A minibinder for a putative restriction endonuclease domain

The target was a putative restriction endonuclease domain-containing protein from Actinomycetes. Its binding site centred on two short beta strands, which offered an open backbone edge and a patch of hydrophobic side chains, surrounded by more polar loops.

Target sequence: MDDLFTLPDLPSHAELIDGSLVFAAPQTSFHSVMIDLLVAGLRRTVPSRLKVSRGMTIVLDRRNGPEPDVSVIRAEGYASLEQTSFHVSDVVLAVEVVSPESESRDRDTKPHKYATAGIPYFWLVEMTEGNHRPVVRTYELDPVAKQYESTGIHHDQLKLGAPFDIDIDIDISPEAFKDV

Starting binder, 94 residues: SIRLTIRQAVALFEFYAARFSDSDSAEEFEKMLERLEEALARGDDEEAYFLLLQLAKRMVRALSSEEMEELFREFARENGLDPDGFEFELRPPQ

The predicted pose of the binder on its target:
Amino acid sequence: MDDLFTLPDLPSHAELIDGSLVFAAPQTSFHSVMIDLLVAGLRRTVPSRLKVSRGMTIVLDRRNGPEPDVSVIRAEGYASLEQTSFHVSDVVLAVEVVSPESESRDRDTKPHKYATAGIPYFWLVEMTEGNHRPVVRTYELDPVAKQYESTGIHHDQLKLGAPFDIDIDIDISPEAFKDV
Amino acid sequence: SIRLTIRQAVALFEFYAARFSDSDSAEEFEKMLERLEEALARGDDEEAYFLLLQLAKRMVRALSSEEMEELFREFARENGLDPDGFEFELRPPQ
Repeated sequence: MDDLFTLPDLPSHAELIDGSLVFAAPQTSFHSVMIDLLVAGLRRTVPSRLKVSRGMTIVLDRRNGPEPDVSVIRAEGYASLEQTSFHVSDVVLAVEVVSPESESRDRDTKPHKYATAGIPYFWLVEMTEGNHRPVVRTYELDPVAKQYESTGIHHDQLKLGAPFDIDIDIDISPEAFKDV
Repeated sequence: SIRLTIRQAVALFEFYAARFSDSDSAEEFEKMLERLEEALARGDDEEAYFLLLQLAKRMVRALSSEEMEELFREFARENGLDPDGFEFELRPPQ
């Protein structure tokens, strides 16, 4: 039996935010399913100059080491297989999947820190209130303002030309997220 | 979520090591905690924050969700913190 499938409790993530240690609650089914879907989808088209990562610390500065749900990293940012973090200069895309527990961090605190640190692309992933389907909100950094500007809202298909050619089917039903 | 200062985190790791760690990993955890305390004492903030995060990740990986809840509730009680003041959620809000 696969050890991943025999672990009913996934560990909570720990992050360093403004010099404080922050522990998050266990992830929801929506969070888990969306991370798996996005990692697989990104890896299908990612060019060799980039790598897709999940659950890895991004060191923004001495006091800030957040852990985006998914990230896209320049290939040269992988110095060794024993690496436990990435330097922010190697990060091309940070992705946050909103959960009720982490909503303020996902919507405000972490995107602000990513933009200030110069990460070129950011995605916010959430479940729509009305039909309980995924939506991906995409953003690009204004490097002068150090702020993200919205570039799109995607419901069924995430089709983009930047940071590379991306084409991900995100039309999945609410039933895929329920636990029995 | 649960947010801890450095001082609170060190106290949590000491509490965890004394009560919840198993013998197979306890020695390495305790060595890392000693290194953290040494880094704090000499003002090496970069090493201190790095070790703080590594200790947290090791502890989280070692515990089930039930054990994590027990750890934080017992820790809050012992340190005079309000257990209900933590932003801690076992289930998503409805």

All structures and outcomes here were predicted by a structural model, and are plausible but untested by experiment.

The binder's first strand lay along the open edge, with I2 and L4 making backbone hydrogen bonds to target F23 and L21, respectively. Its third helix covered the hydrophobic patch with Y49, L52, L53, A56, M59 and V60, while L12, F13 and F72 closed in from neighbouring helices. Each design was made from, and compared with, the best one so far, called the parent.

1. The first design combined S1P, L4Q, L52Y and L53F. Binder S1 had hydrogen-bonded to target E101 and R105, L4 and L52 had both engaged target L21, and L53 had rested on target A14, E15 and T57. The design was far inferior by the score. The model could not place it reliably. The two aromatic rings may have crowded the interface, and proline removed the serine hydroxyl, but no single substitution could be blamed.

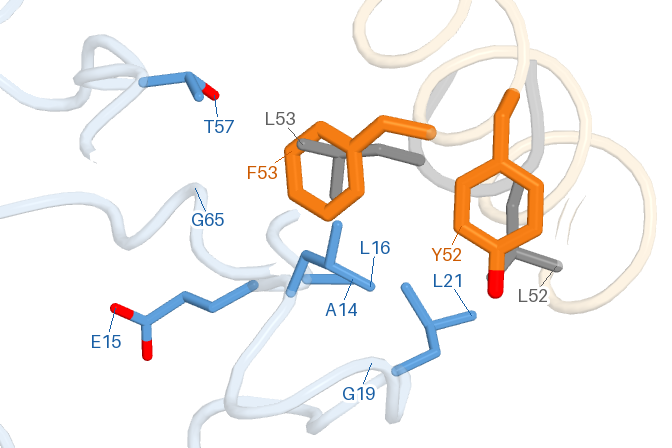
Binder L53F and L52Y near target A14, E15, L16 and L21, with old side chains gray, new ones orange and target residues blue. The close-ups each come from a single predicted structure, whose polar contacts are dashed; some don't hold up in repeat predictions, and the text doesn't count them.

2. Q54N shortened a third-helix amide that had only grazed target T84. It came out behind in the prediction. N54 had no stable partner, and the binder shifted: I6 and A9 gained contacts, but F13 and A56 left target L21, Y49 left target G19, and R3 approached target R105. The lost packing and the meeting of two positive charges may have been the cost, though the contacts did not explain why the binder moved.

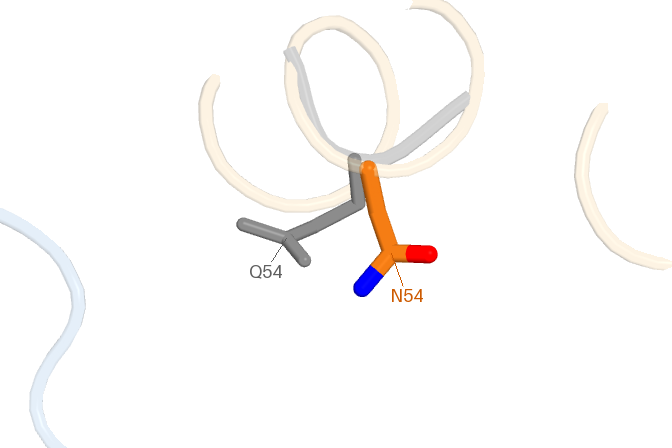
Binder Q54N, with the old binder laid onto the new pose and no target residue near enough to draw.

3. V60A trimmed a binder side chain that had sat against target S12 and F23. By the score, the result was far inferior to the parent. No dependable binding mode emerged, suggesting that, in this parent, the end of the third helix relied on valine's extra bulk to stay seated.

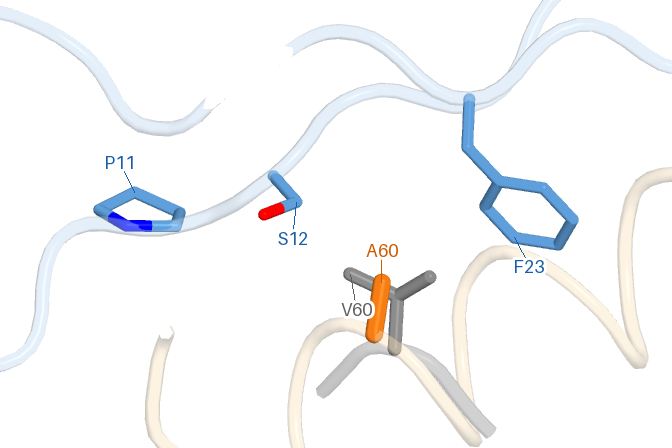
Binder V60A beside target P11, S12 and F23.

4. S1N, L12I, L53Q and V60D were made together. Binder S1 had bonded to target E101 and R105, L12 had touched target F23, L53 had covered target A14, E15 and T57, and V60 had met target S12 and F23. This design came out far behind in the prediction, and its position on the target was uncertain. Burying an amide and a carboxylate where hydrophobic groups had been was probably costly, although the four effects could not be separated.

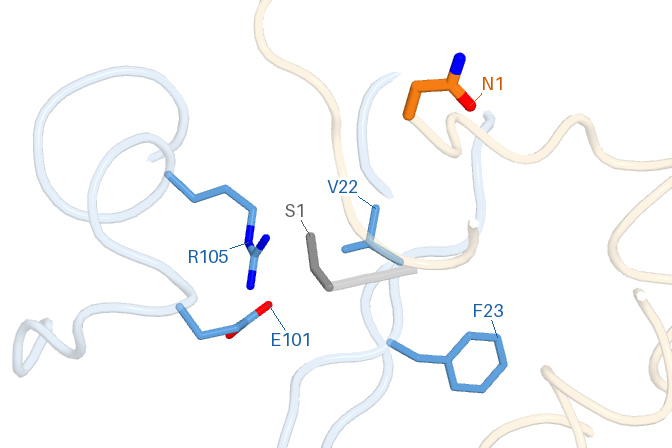
Binder S1N, laid onto the parent's pose, with target V22, F23, E101 and R105.

5. A56K put a long, charged side chain where the binder's alanine methyl had faced target L21 and F23. The prediction placed it far behind the parent. There was no trustworthy complex to inspect, but lysine probably found neither room nor a partner for its charge between those hydrophobic residues.

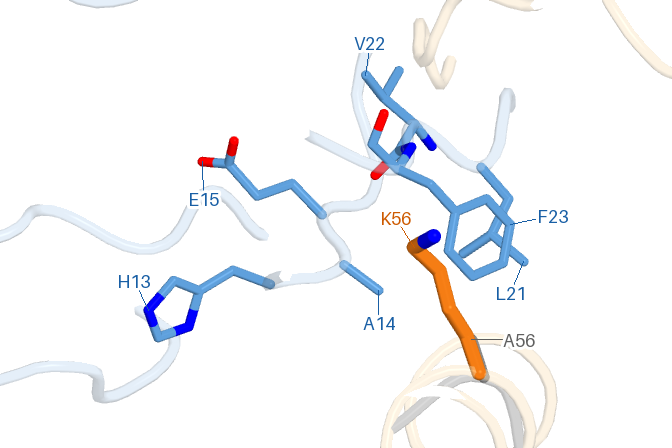
Binder A56K, laid onto the parent's pose, among target A14, E15, L21 and F23.

6. A56G removed that same methyl from between the binder helix and target L21 and F23. This design was far superior by the score and became the parent. G56 only brushed target A14, L21 and F23, and the binder settled differently. Its A9 reached target L21, its L53 exchanged target T57 for L16, and its K57 gave up a salt bridge to target E67. Glycine usually costs a helix some stability, so the likely compensation was steric: with no side chain here, the helix could fit the hydrophobic patch better. That reading also suited the lysine result.

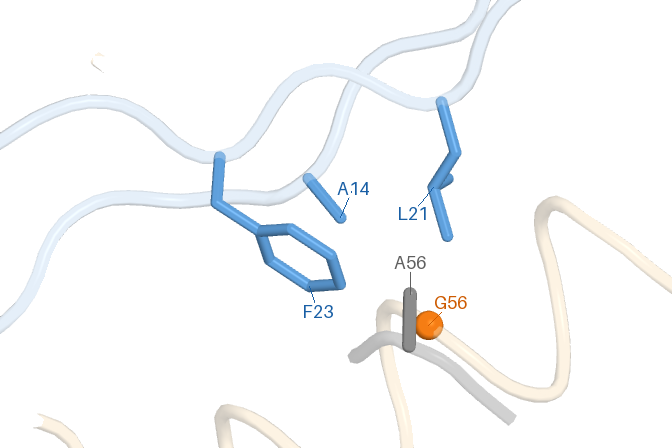
Binder A56G facing target A14, L21 and F23.

7. With G56 carried forward, L4M altered a strand residue that had paired with the backbone of target L21 and leaned on target F23. The score was essentially unchanged, and the parent stayed. Methionine kept both interactions, as might be expected of a similarly sized hydrophobic residue. Binder Y49 gained a hydrogen bond to target R63 and binder E89 a salt bridge to target R105, while binder A9 lost target L21, with no net benefit.

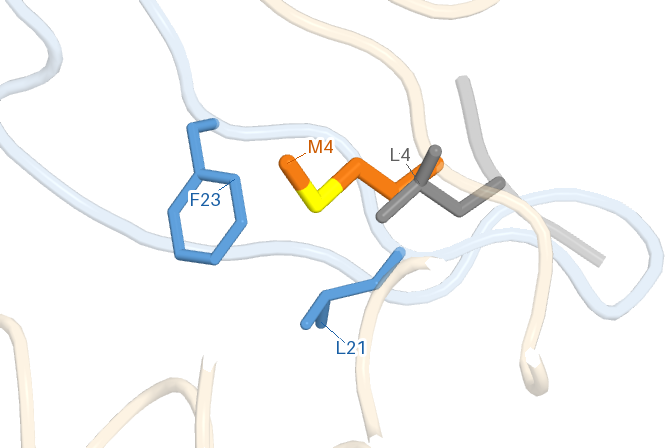
Binder L4M alongside target L21 and F23.

8. F13L replaced a first-helix ring that had lain against target L21. It proved inferior by the score. The leucine made no lasting target contact, and a new contact between binder E46 and target R62 did not compensate. Phenylalanine's longer reach was probably needed to help enclose target L21 from this helix.

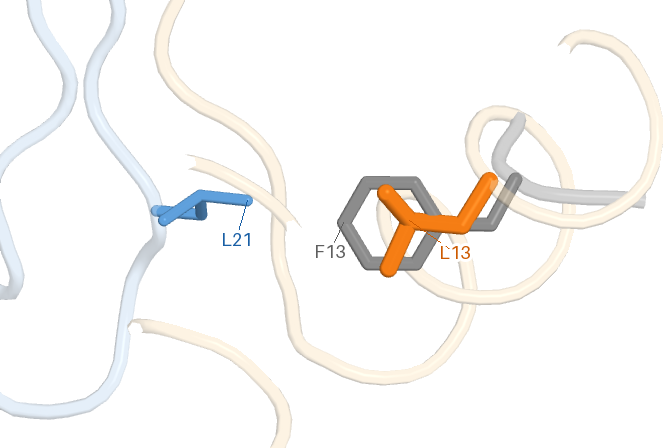
Binder F13L and target L21.

9. This design carried Y49F, L52F, R61M and S64A. Binder Y49 had lain across target L16, G19 and R63, and L52 against target L21, while binder R61 and S64 had no regular partners. It came out far behind in the prediction, with no convincing placement. As in the first design, an aromatic ring at position 52 may have been too bulky, but neither design tested that alone.

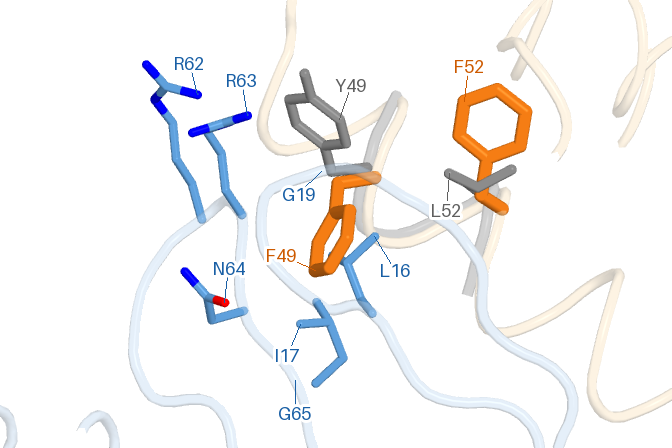
Binder Y49F and L52F, laid onto the parent's pose, near target L16, G19, R62 and R63.

10. I2V, I6R, M59V and V60A came as a set. Binder I2 had paired with the backbone of target F23, I6 had skimmed target G19, M59 had pressed on target F23, and V60 had covered target S12, H13 and F23. The set was far inferior by the score, and the model settled on no clear complex. Thinner packing around target F23 or the new charge at binder position 6 could have contributed.

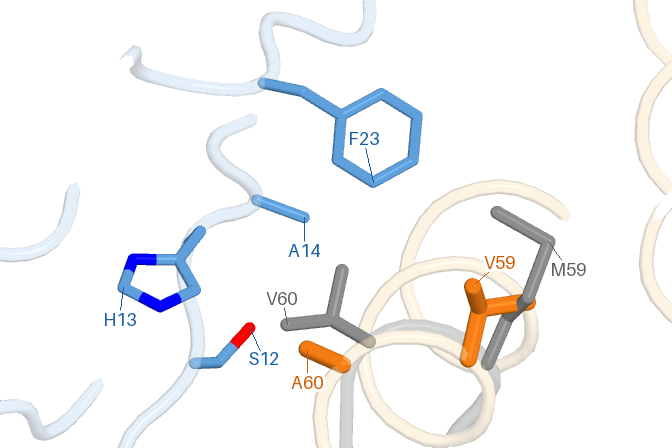
Binder V60A and M59V with target S12, H13, A14 and F23.

11. I2V was then made alone, at the residue hydrogen-bonded to the backbone of target F23. It came out level with the parent and was not kept. The strand pairing survived, and binder Y49 picked up a hydrogen bond to target R63. Position 2 apparently worked mainly through its backbone, so this substitution alone did not account for the previous result.

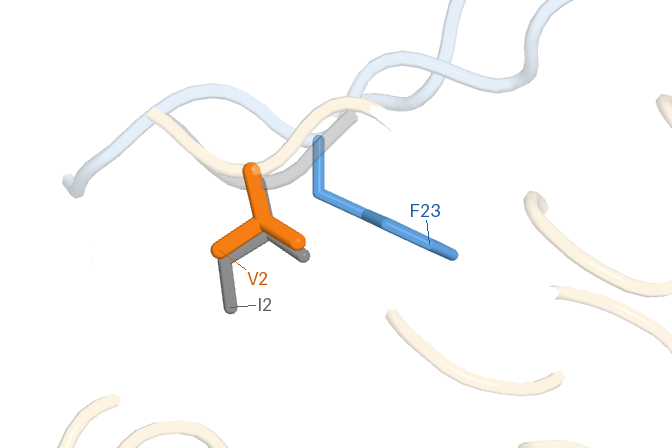
Binder I2V next to target F23.

12. E46D shortened a binder acid that had made only glancing contact with target R62. The prediction hardly distinguished it from the parent, which was retained. D46 formed a salt bridge with that arginine, and the binder shifted. At the rim of an interface, competition from water may leave such a charge pair worth little.

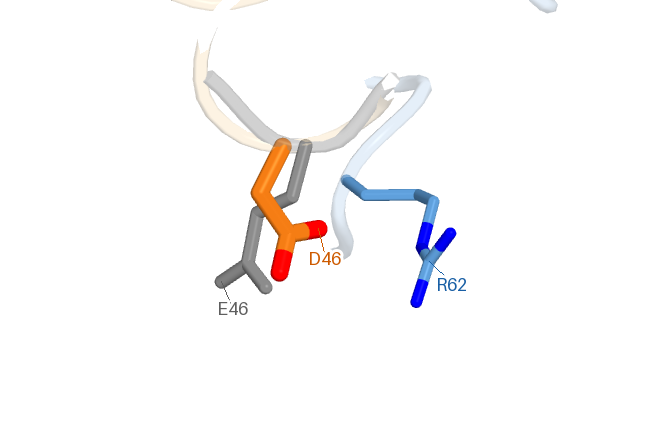
Binder E46D beside target R62.

13. L53M, G56A, L63V and F72I were introduced together. Binder L53 had rested on target A14, E15 and L16, and F72 on target F23. More lightly, G56 had touched target A14, L21 and F23, and binder L63 had touched target P11. By the score this design was far inferior, and it could not be positioned with any certainty. Restoring the methyl at 56 plausibly undid the earlier gain, though the other three substitutions may have added to the loss.

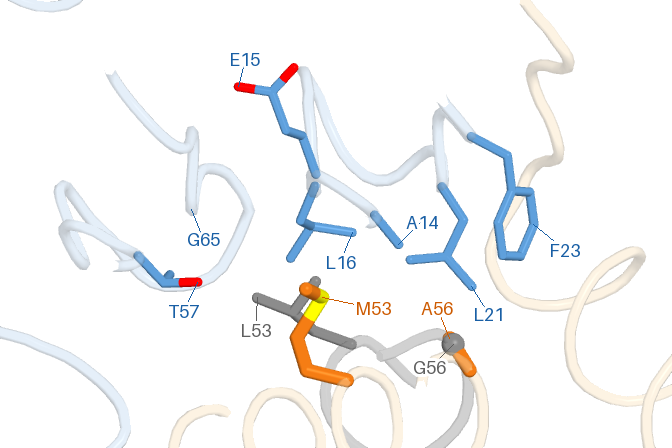
Binder L53M and G56A near target A14, E15, L16, L21 and F23.

14. R3Y replaced a binder arginine that had hydrogen-bonded to target S20 and the backbone of target I17, while lying against both and against target V22. The design scored about the same, leaving the parent in place. Tyrosine kept only the contact with target V22. Either the arginine's hydrogen bonds contributed little, or the ring's packing made up for them.

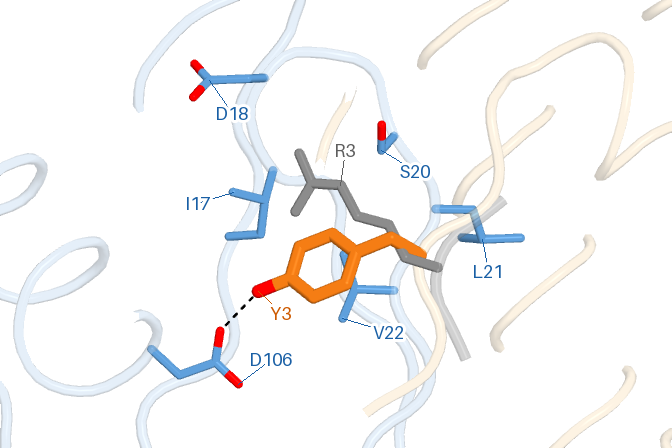
Binder R3Y with target I17, S20 and V22.

15. E34A, V60A, E66R and M68L were combined. Binder E34 and E66 had made no consistent target contact, V60 had covered target S12, H13 and F23, and M68 had leaned on target F23. The design came out ahead in the prediction and became the parent, with all four substitutions carried forward. A60 kept valine's partners and added a hydrogen bond from its backbone to target S12, L68 stayed on target F23, and A34 remained out of contact. R66 formed a salt bridge with target D9 and a hydrogen bond to the backbone of target L7. Nearby, binder S64 bonded to target D9 and binder S65 paired backbones with target L10, while binder L12 left target F23. The gain probably came from this new hold on the target's N-terminal loop, whose aspartate should suit arginine better than glutamate, but no substitution was isolated. V60A had appeared in two much poorer designs, so its effect seemed to depend on its neighbours.

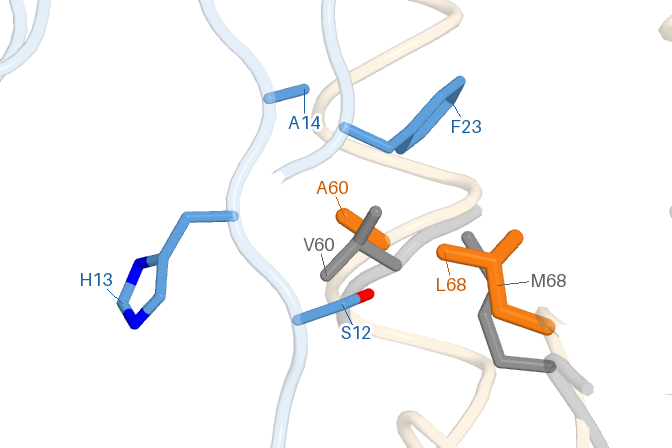
Binder V60A and M68L near target S12, H13, A14 and F23.

16. S1K, A9S, K57S and A60R changed four interface residues. Binder S1 had bonded to target E101 and R105, A9 had touched target L21, K57 had bonded to target T57 and the backbone of target T84, and A60 had nestled against target S12, H13 and F23. The result was far inferior by the score. K1 instead met target V22 and formed a salt bridge with target D106, both new serines made only faint contacts, and R60 kept target H13 and F23 but lost S12. Binder S64 and S65 lost their bonds to the N-terminal loop, and binder L52 left target L16. The bulky arginine may have pushed that loop away, though the other substitutions also removed interactions.

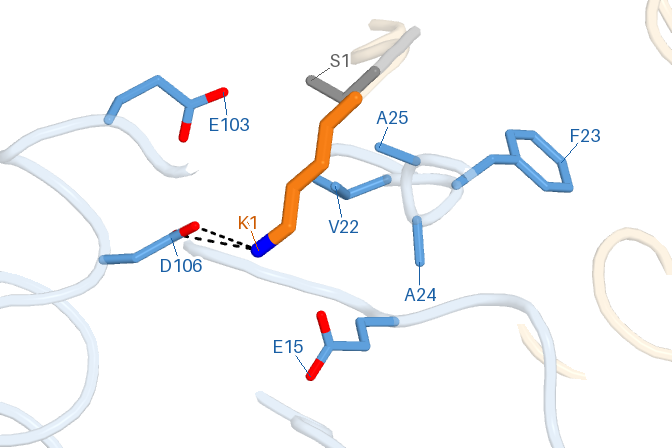
Binder S1K with target V22, F23, E103 and D106.

17. E46D was tried on the newer parent, where the glutamate again only grazed target R62. The two came out about even, and the substitution was not adopted. Both D46 and binder D45 formed salt bridges to target R62, supporting the inference that charge pairing at this edge added little.

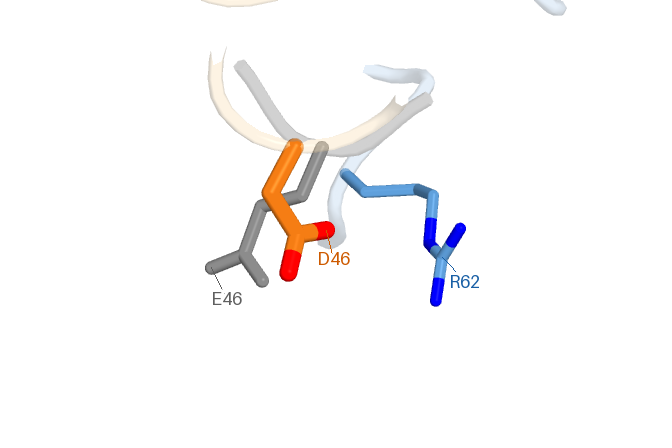
Binder E46D and target R62.

The best design overall was design 15, which carried E34A, A56G, V60A, E66R and M68L. It was far superior to the start by the score, and its interface was predicted with confidence.

Final binder sequence: SIRLTIRQAVALFEFYAARFSDSDSAEEFEKMLARLEEALARGDDEEAYFLLLQLGKRMARALSSRELEELFREFARENGLDPDGFEFELRPPQ

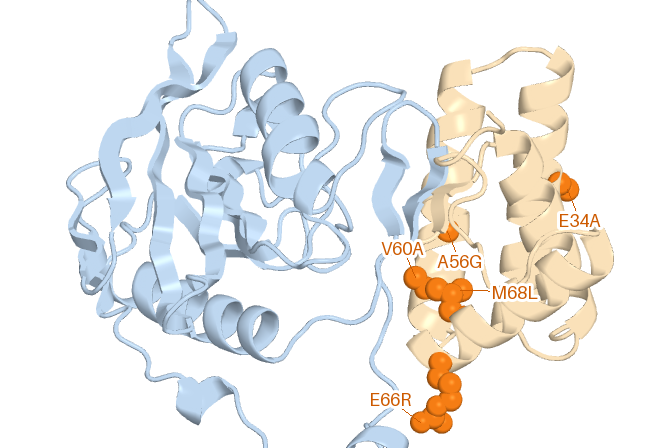
The whole final complex, with the target pale blue, the binder pale orange and side chains that differ from the start as orange spheres.

The predictions favored a binder that paired with the target's strand edge and closely covered target L16, L21 and F23. Binder positions 2 and 4 supplied the backbone pairing and accepted similar hydrophobic residues, while position 3 tolerated tyrosine. The cover came from binder A9, F13, Y49, L52, L53, L68 and F72, with phenylalanine preferred to leucine at 13, and S1 and K57 added hydrogen bonds at the margins. The clearest preference was for glycine at 56. Alanine at 60 was favored only in the combination that included R66 and L68, where binder residues 64 to 66 held the target's N-terminal loop.

The predictions argued against lysine at binder position 56 and asparagine at 54. Less certainly, because these came in groups, they disfavored aromatic rings at 52 and 53, glutamine at 53, charges at 60 and replacement of S1. Extra salt bridges to target R62 brought no predicted advantage.